Side-chain changes in an antibody Fv designed against Gp45

The target was Gp45: MSLIKDAVTEAGGATVVATAFGISRISIYEWIDKGRVPEKRVLPLARLTNWKFTPHQLAPALYPNPRDGLPA

The starting Fv, numbered sequentially along its heavy (H:) and light (L:) chains, was: VH: QVQLQESGPGLVKPSQTLSLTCSFSGFSVDDVGVGSGWIRQPSGKGLEWLAYINDDDDTTYNPSLKSRLTISKDTSKNQVSLKITSVTAADTAVYFCARADIFEGTYWGQGTLVTVSS VL: DIQMTQSTSSLSASVGDRVTITCRASQRISKYLAWYQQKPGKAVKLLIYYASNLASGVPSRFSGSGSGTDYTLTISSLQQEDFATYFCQQYYSFPLTFGQGTKLEIK

All structures and outcomes described here were computed predictions rather than measurements.

Carrying H:D56F, the first candidate was predicted to be a far weaker binder than the starting design. The aspartate in CDR-H2 had rested against target K40 and formed salt bridges with K40 and R41. The variant could not be placed reliably, but an uncharged ring was presumably a poor partner for this basic patch.

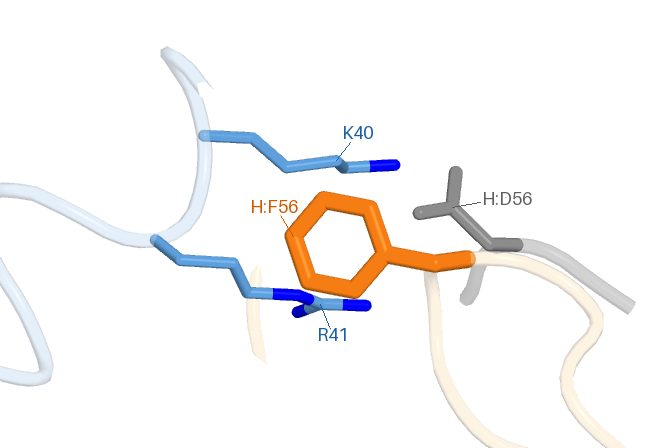
H:D56F overlaid on the earlier pose near K40 and R41, with the old side chain gray, the new one orange and target residues blue. In every panel, a dashed line is a polar contact in that particular model; a bond that most other predictions lack is treated as absent in the text.

The change L:Y91N, in CDR-L3, greatly destabilized the modelled complex. The tyrosine had only grazed target T19, and the variant's position was uncertain, so the contacts did not explain the loss. The ring may have supported the neighbouring loops.

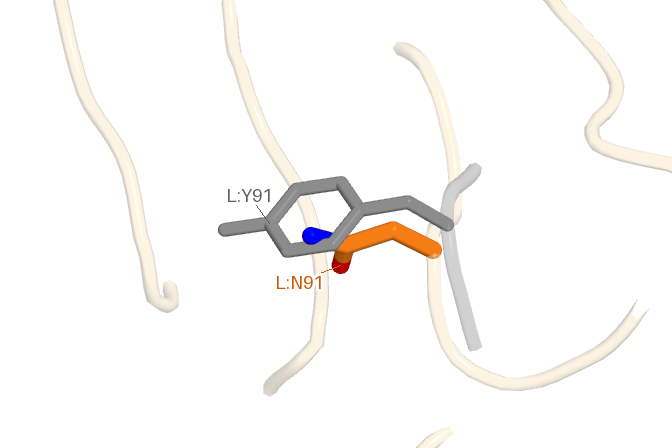
L:Y91N, with no target residue close enough to be drawn.

Following L:Y32L, the Fv was expected to bind less tightly. The CDR-L1 tyrosine had lain against V16 in a target helix. Leucine yielded no dependable binding geometry; although hydrophobic, it may have been too short to cover that surface.

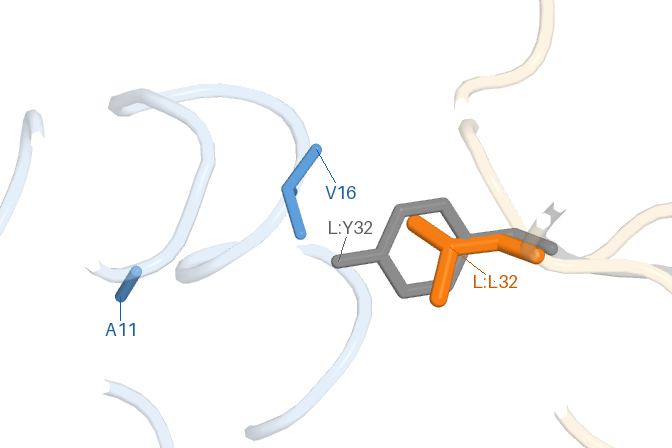
L:Y32L beside target A11 and V16.

Candidate H:N54G was predicted to have much lower affinity. This CDR-H2 asparagine had hydrogen-bonded to the backbone of target F21 and G22, where a helix gives way to a loop. No trustworthy arrangement emerged with glycine, which lacks the side-chain amide and may also have loosened CDR-H2.

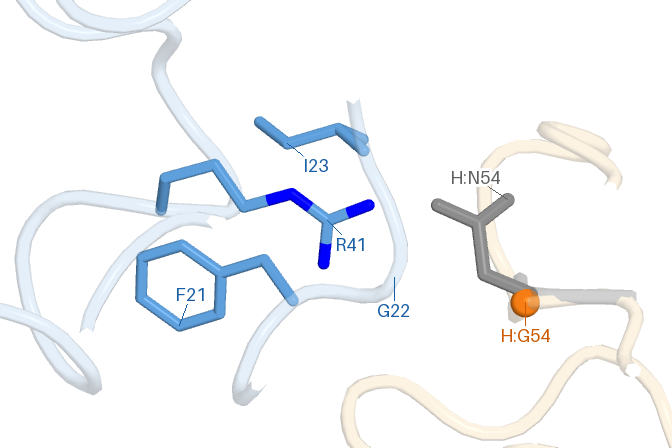
H:N54G overlaid on the earlier pose, with target F21, G22, I23 and R41.

When changed by L:Y32R, the Fv was predicted to bind far more strongly. Arginine preserved the contact with target V16 and added a hydrogen bond to the backbone of A11. Together with the leucine result, this suggested that the site rewarded a long side chain able to pass along the valine and donate a hydrogen bond beyond it. This candidate became the best design so far, and L:Y32R was carried forward.

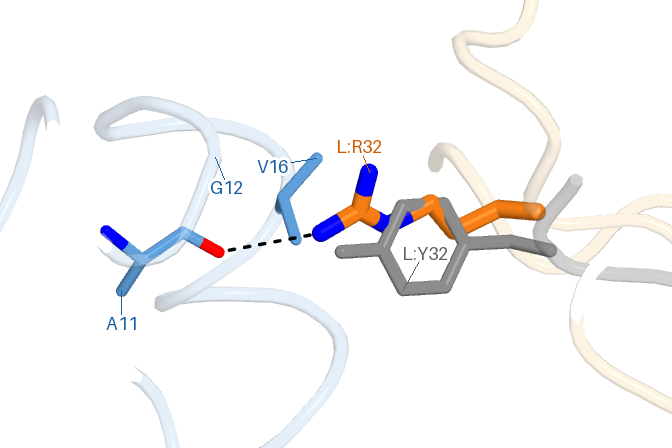
L:Y32R beside target A11, G12 and V16.

Introduced into this new design, H:D55G/H:D56T/L:L96G was a large setback for predicted binding. Both aspartates had formed salt bridges to the basic patch of target K40 and R41, and the backbone of H:D55 had hydrogen-bonded to K40. L:L96, in CDR-L3, had scarcely reached target T19. Lost negative charge was a plausible cause, although the variant had no reliable placement and the changes were not separated.

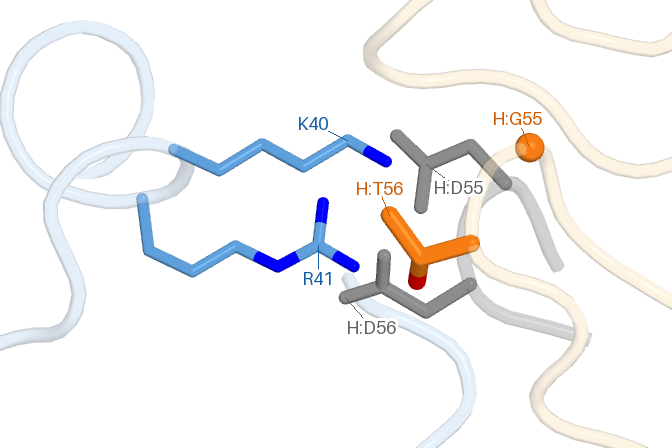
H:D55G/H:D56T overlaid on the earlier pose, with target K40 and R41.

With H:I102P, the Fv was predicted to be a weaker binder than the best design so far. The CDR-H3 isoleucine had covered target A20 and F21, whereas proline reached only A20. The lost hydrophobic contact probably mattered, and proline may also have constrained the loop.

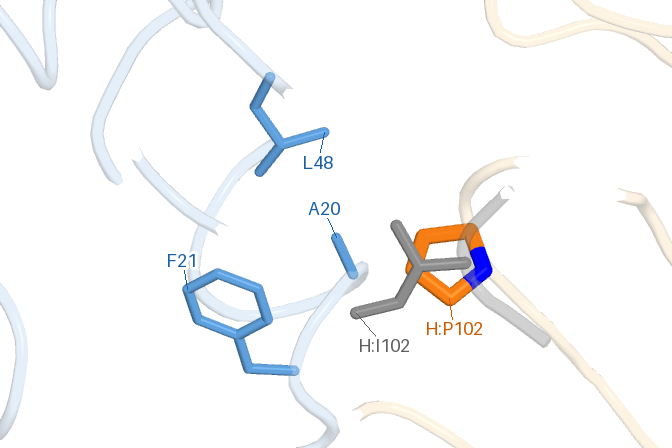
H:I102P beside target A20, F21 and L48.

The computed effect of L:Y92Q was to destabilize the complex. The hydrogen bond from this CDR-L3 residue's backbone to target T19 survived, but its packing against T15 and V16 disappeared. A flexible, polar glutamine seemed unable to replace a broad ring on the helix surface.

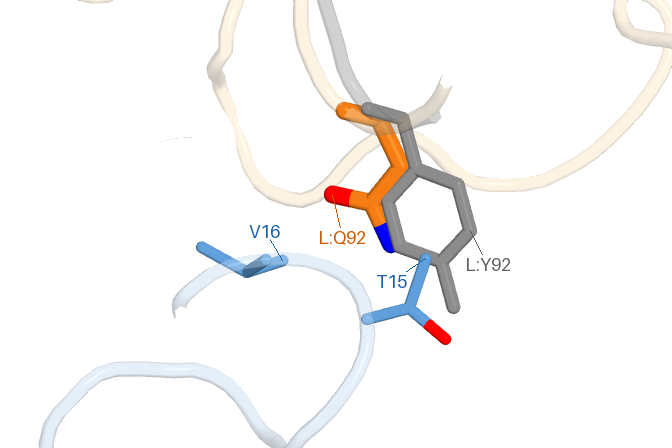
L:Y92Q beside target T15 and V16.

After H:Y52K/H:I102L/L:Y92L, the Fv was expected to bind much less tightly. H:Y52 in CDR-H2 had leaned on target G22, H:I102 on A20 and F21, and L:Y92 on T15 and V16. Reshaping these surfaces together may have spoiled the fit, but the new geometry was uncertain and no single change could be blamed.

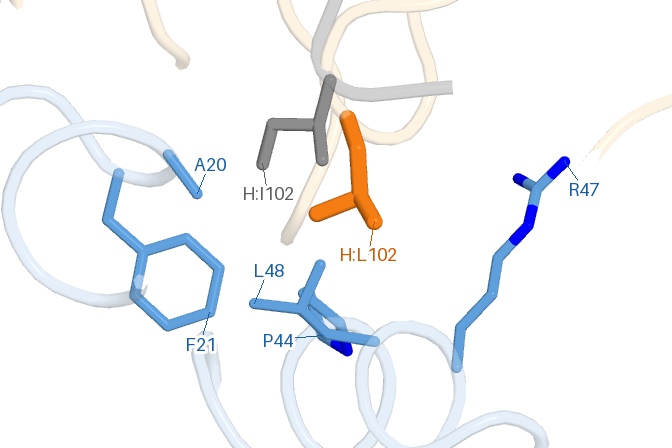
H:I102L beside target A20, F21, P44, R47 and L48.

Candidate H:I102P/L:Y92F/L:S93T was predicted to have lower affinity. Phenylalanine retained the tyrosine's contacts with target T15, V16 and T19, suggesting that they did not need the hydroxyl. Threonine, like the serine before it, merely brushed T15 and T19. Proline again gave up target F21, which could have accounted for the decline, as it had also been unfavorable alone.

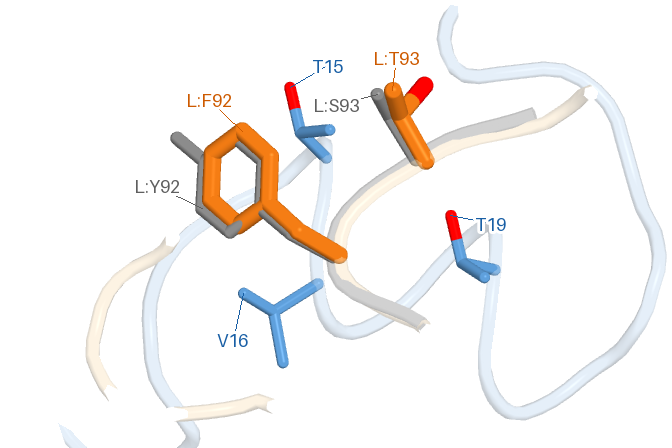
L:Y92F/L:S93T beside target T15, V16 and T19.

When altered by H:Y52F/H:D56Y/H:D58E, the Fv was predicted to bind far less strongly. Within CDR-H2, H:F52 still met target G22, while H:E58 stayed against I23 and gained a salt bridge to R41. H:Y56 lay against target P38, K40 and R41 and hydrogen-bonded to the K40 backbone. However, the salt bridges of H:D56 were gone, and H:D55 no longer packed against K40. The new contacts apparently did not compensate, consistent with the earlier candidates that lacked H:D56.

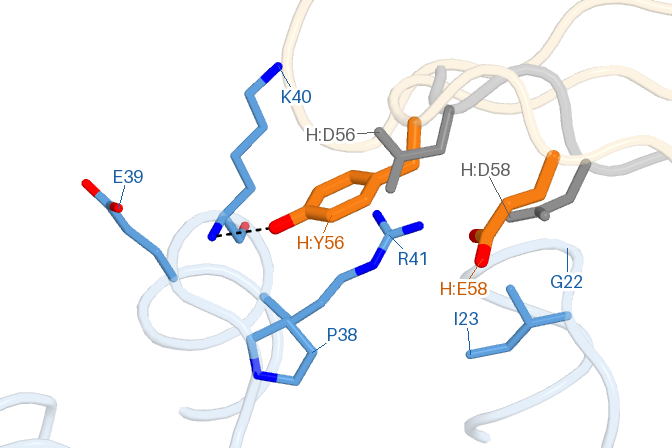
H:D56Y/H:D58E among target residues including I23, P38, K40 and R41.

Introduced alone, H:T60N was roughly neutral for predicted binding. The CDR-H2 threonine had made only glancing contact with target G22, whereas asparagine hydrogen-bonded to its backbone. That bond may have done little more than repay the cost of displacing water, and the change was not kept.

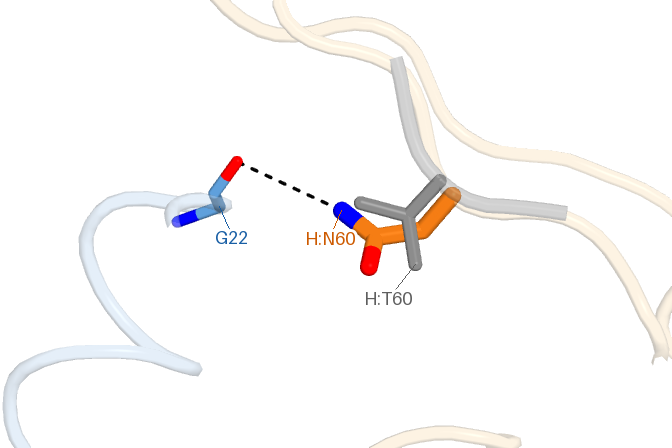
H:T60N beside target G22.

Bearing H:D58N/H:T60N/H:I102P, the Fv was predicted to be a much weaker binder than the best design so far. H:N58 remained against target I23, H:N60 bonded to the G22 backbone, and H:P102 touched A20 without F21. In addition, the unchanged H:F103 lost its packing against P44 and L48 on a target helix. This wider erosion of CDR-H3 contacts may explain why the loss exceeded that from proline alone.

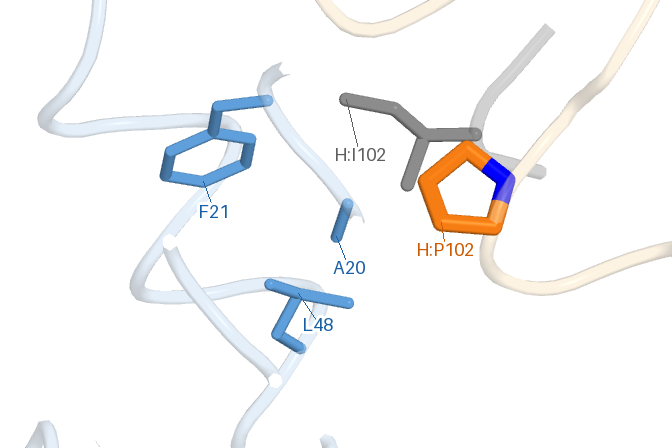
H:I102P with target A20, F21 and L48.

The combination H:T106E/L:Y92F/L:S93T strongly destabilized the modelled complex. H:T106, in CDR-H3, had made no persistent target contact, and the variant could not be positioned with confidence, so the contacts offered no explanation. Because the same light-chain pair had earlier preserved its contacts with target T15, V16 and T19, an indirect effect of the glutamate was possible but unproven.

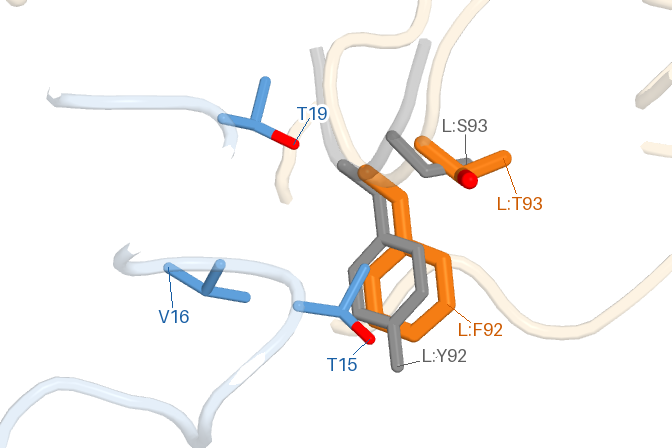
L:Y92F/L:S93T overlaid on the earlier pose, with target T15, V16 and T19.

Following H:G35Q/H:D58N/H:I102P, the Fv was expected to bind more tightly. The CDR-H1 glycine had lacked any steady contact, whereas glutamine hydrogen-bonded to the backbone of target T19 and A20 and rested against G22. H:N58 still met target I23, and H:P102 again met only A20. Meanwhile, H:Y52 lost its contact with target G22, and H:D55 lost its packing and backbone hydrogen bond to K40, although it formed salt bridges with K40 and R41. Glutamine was the likeliest source of the gain, since its companions had fared poorly alongside H:T60N, but it was never tested alone. All three changes were kept.

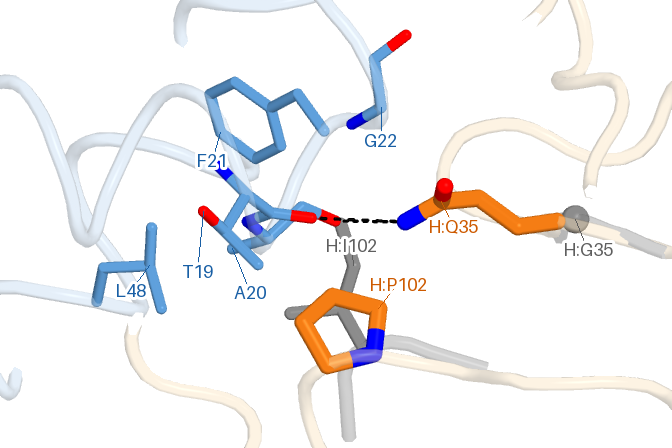
H:G35Q/H:I102P beside target T19, A20, F21, G22 and L48.

The best design overall therefore carried H:G35Q/H:D58N/H:I102P/L:Y32R. Its interface was modelled with confidence, and its predicted binding was far better than that of the starting Fv.

Its sequence was: VH: QVQLQESGPGLVKPSQTLSLTCSFSGFSVDDVGVQSGWIRQPSGKGLEWLAYINDDDNTTYNPSLKSRLTISKDTSKNQVSLKITSVTAADTAVYFCARADPFEGTYWGQGTLVTVSS VL: DIQMTQSTSSLSASVGDRVTITCRASQRISKRLAWYQQKPGKAVKLLIYYASNLASGVPSRFSGSGSGTDYTLTISSLQQEDFATYFCQQYYSFPLTFGQGTKLEIK

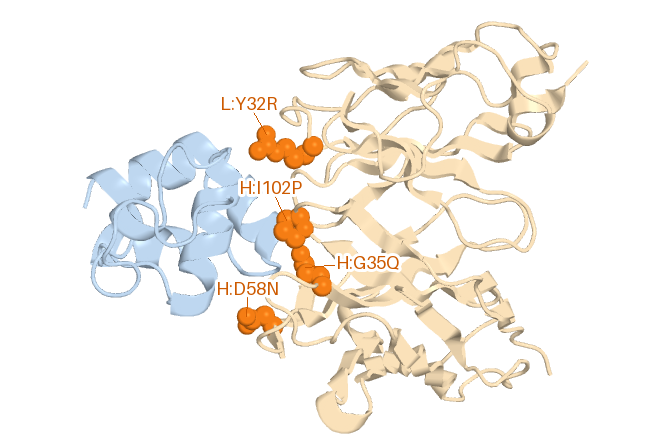
The final complex, with Gp45 pale blue, the Fv pale orange and side chains that differ from the start as orange spheres.

Taken together, the predictions favored aspartates at H:55 and especially H:56, facing target K40 and R41. They also favored side chains able to hydrogen-bond to the target backbone: arginine at L:32 for A11, asparagine at H:54 for F21, and probably glutamine at H:35 for T19 and A20. An aromatic ring at L:92 suited target T15 and V16. H:F103 covered target P44, R47 and L48, and L:F94 covered T19 and G22, although neither phenylalanine was varied. The predictions argued against removing the charge at H:56 or the amide at H:54, and against leucine at L:32, asparagine at L:91 or glutamine at L:92. At H:102, isoleucine was preferred in the direct comparison, and proline was part of an improvement only in the company of H:Q35 and H:N58.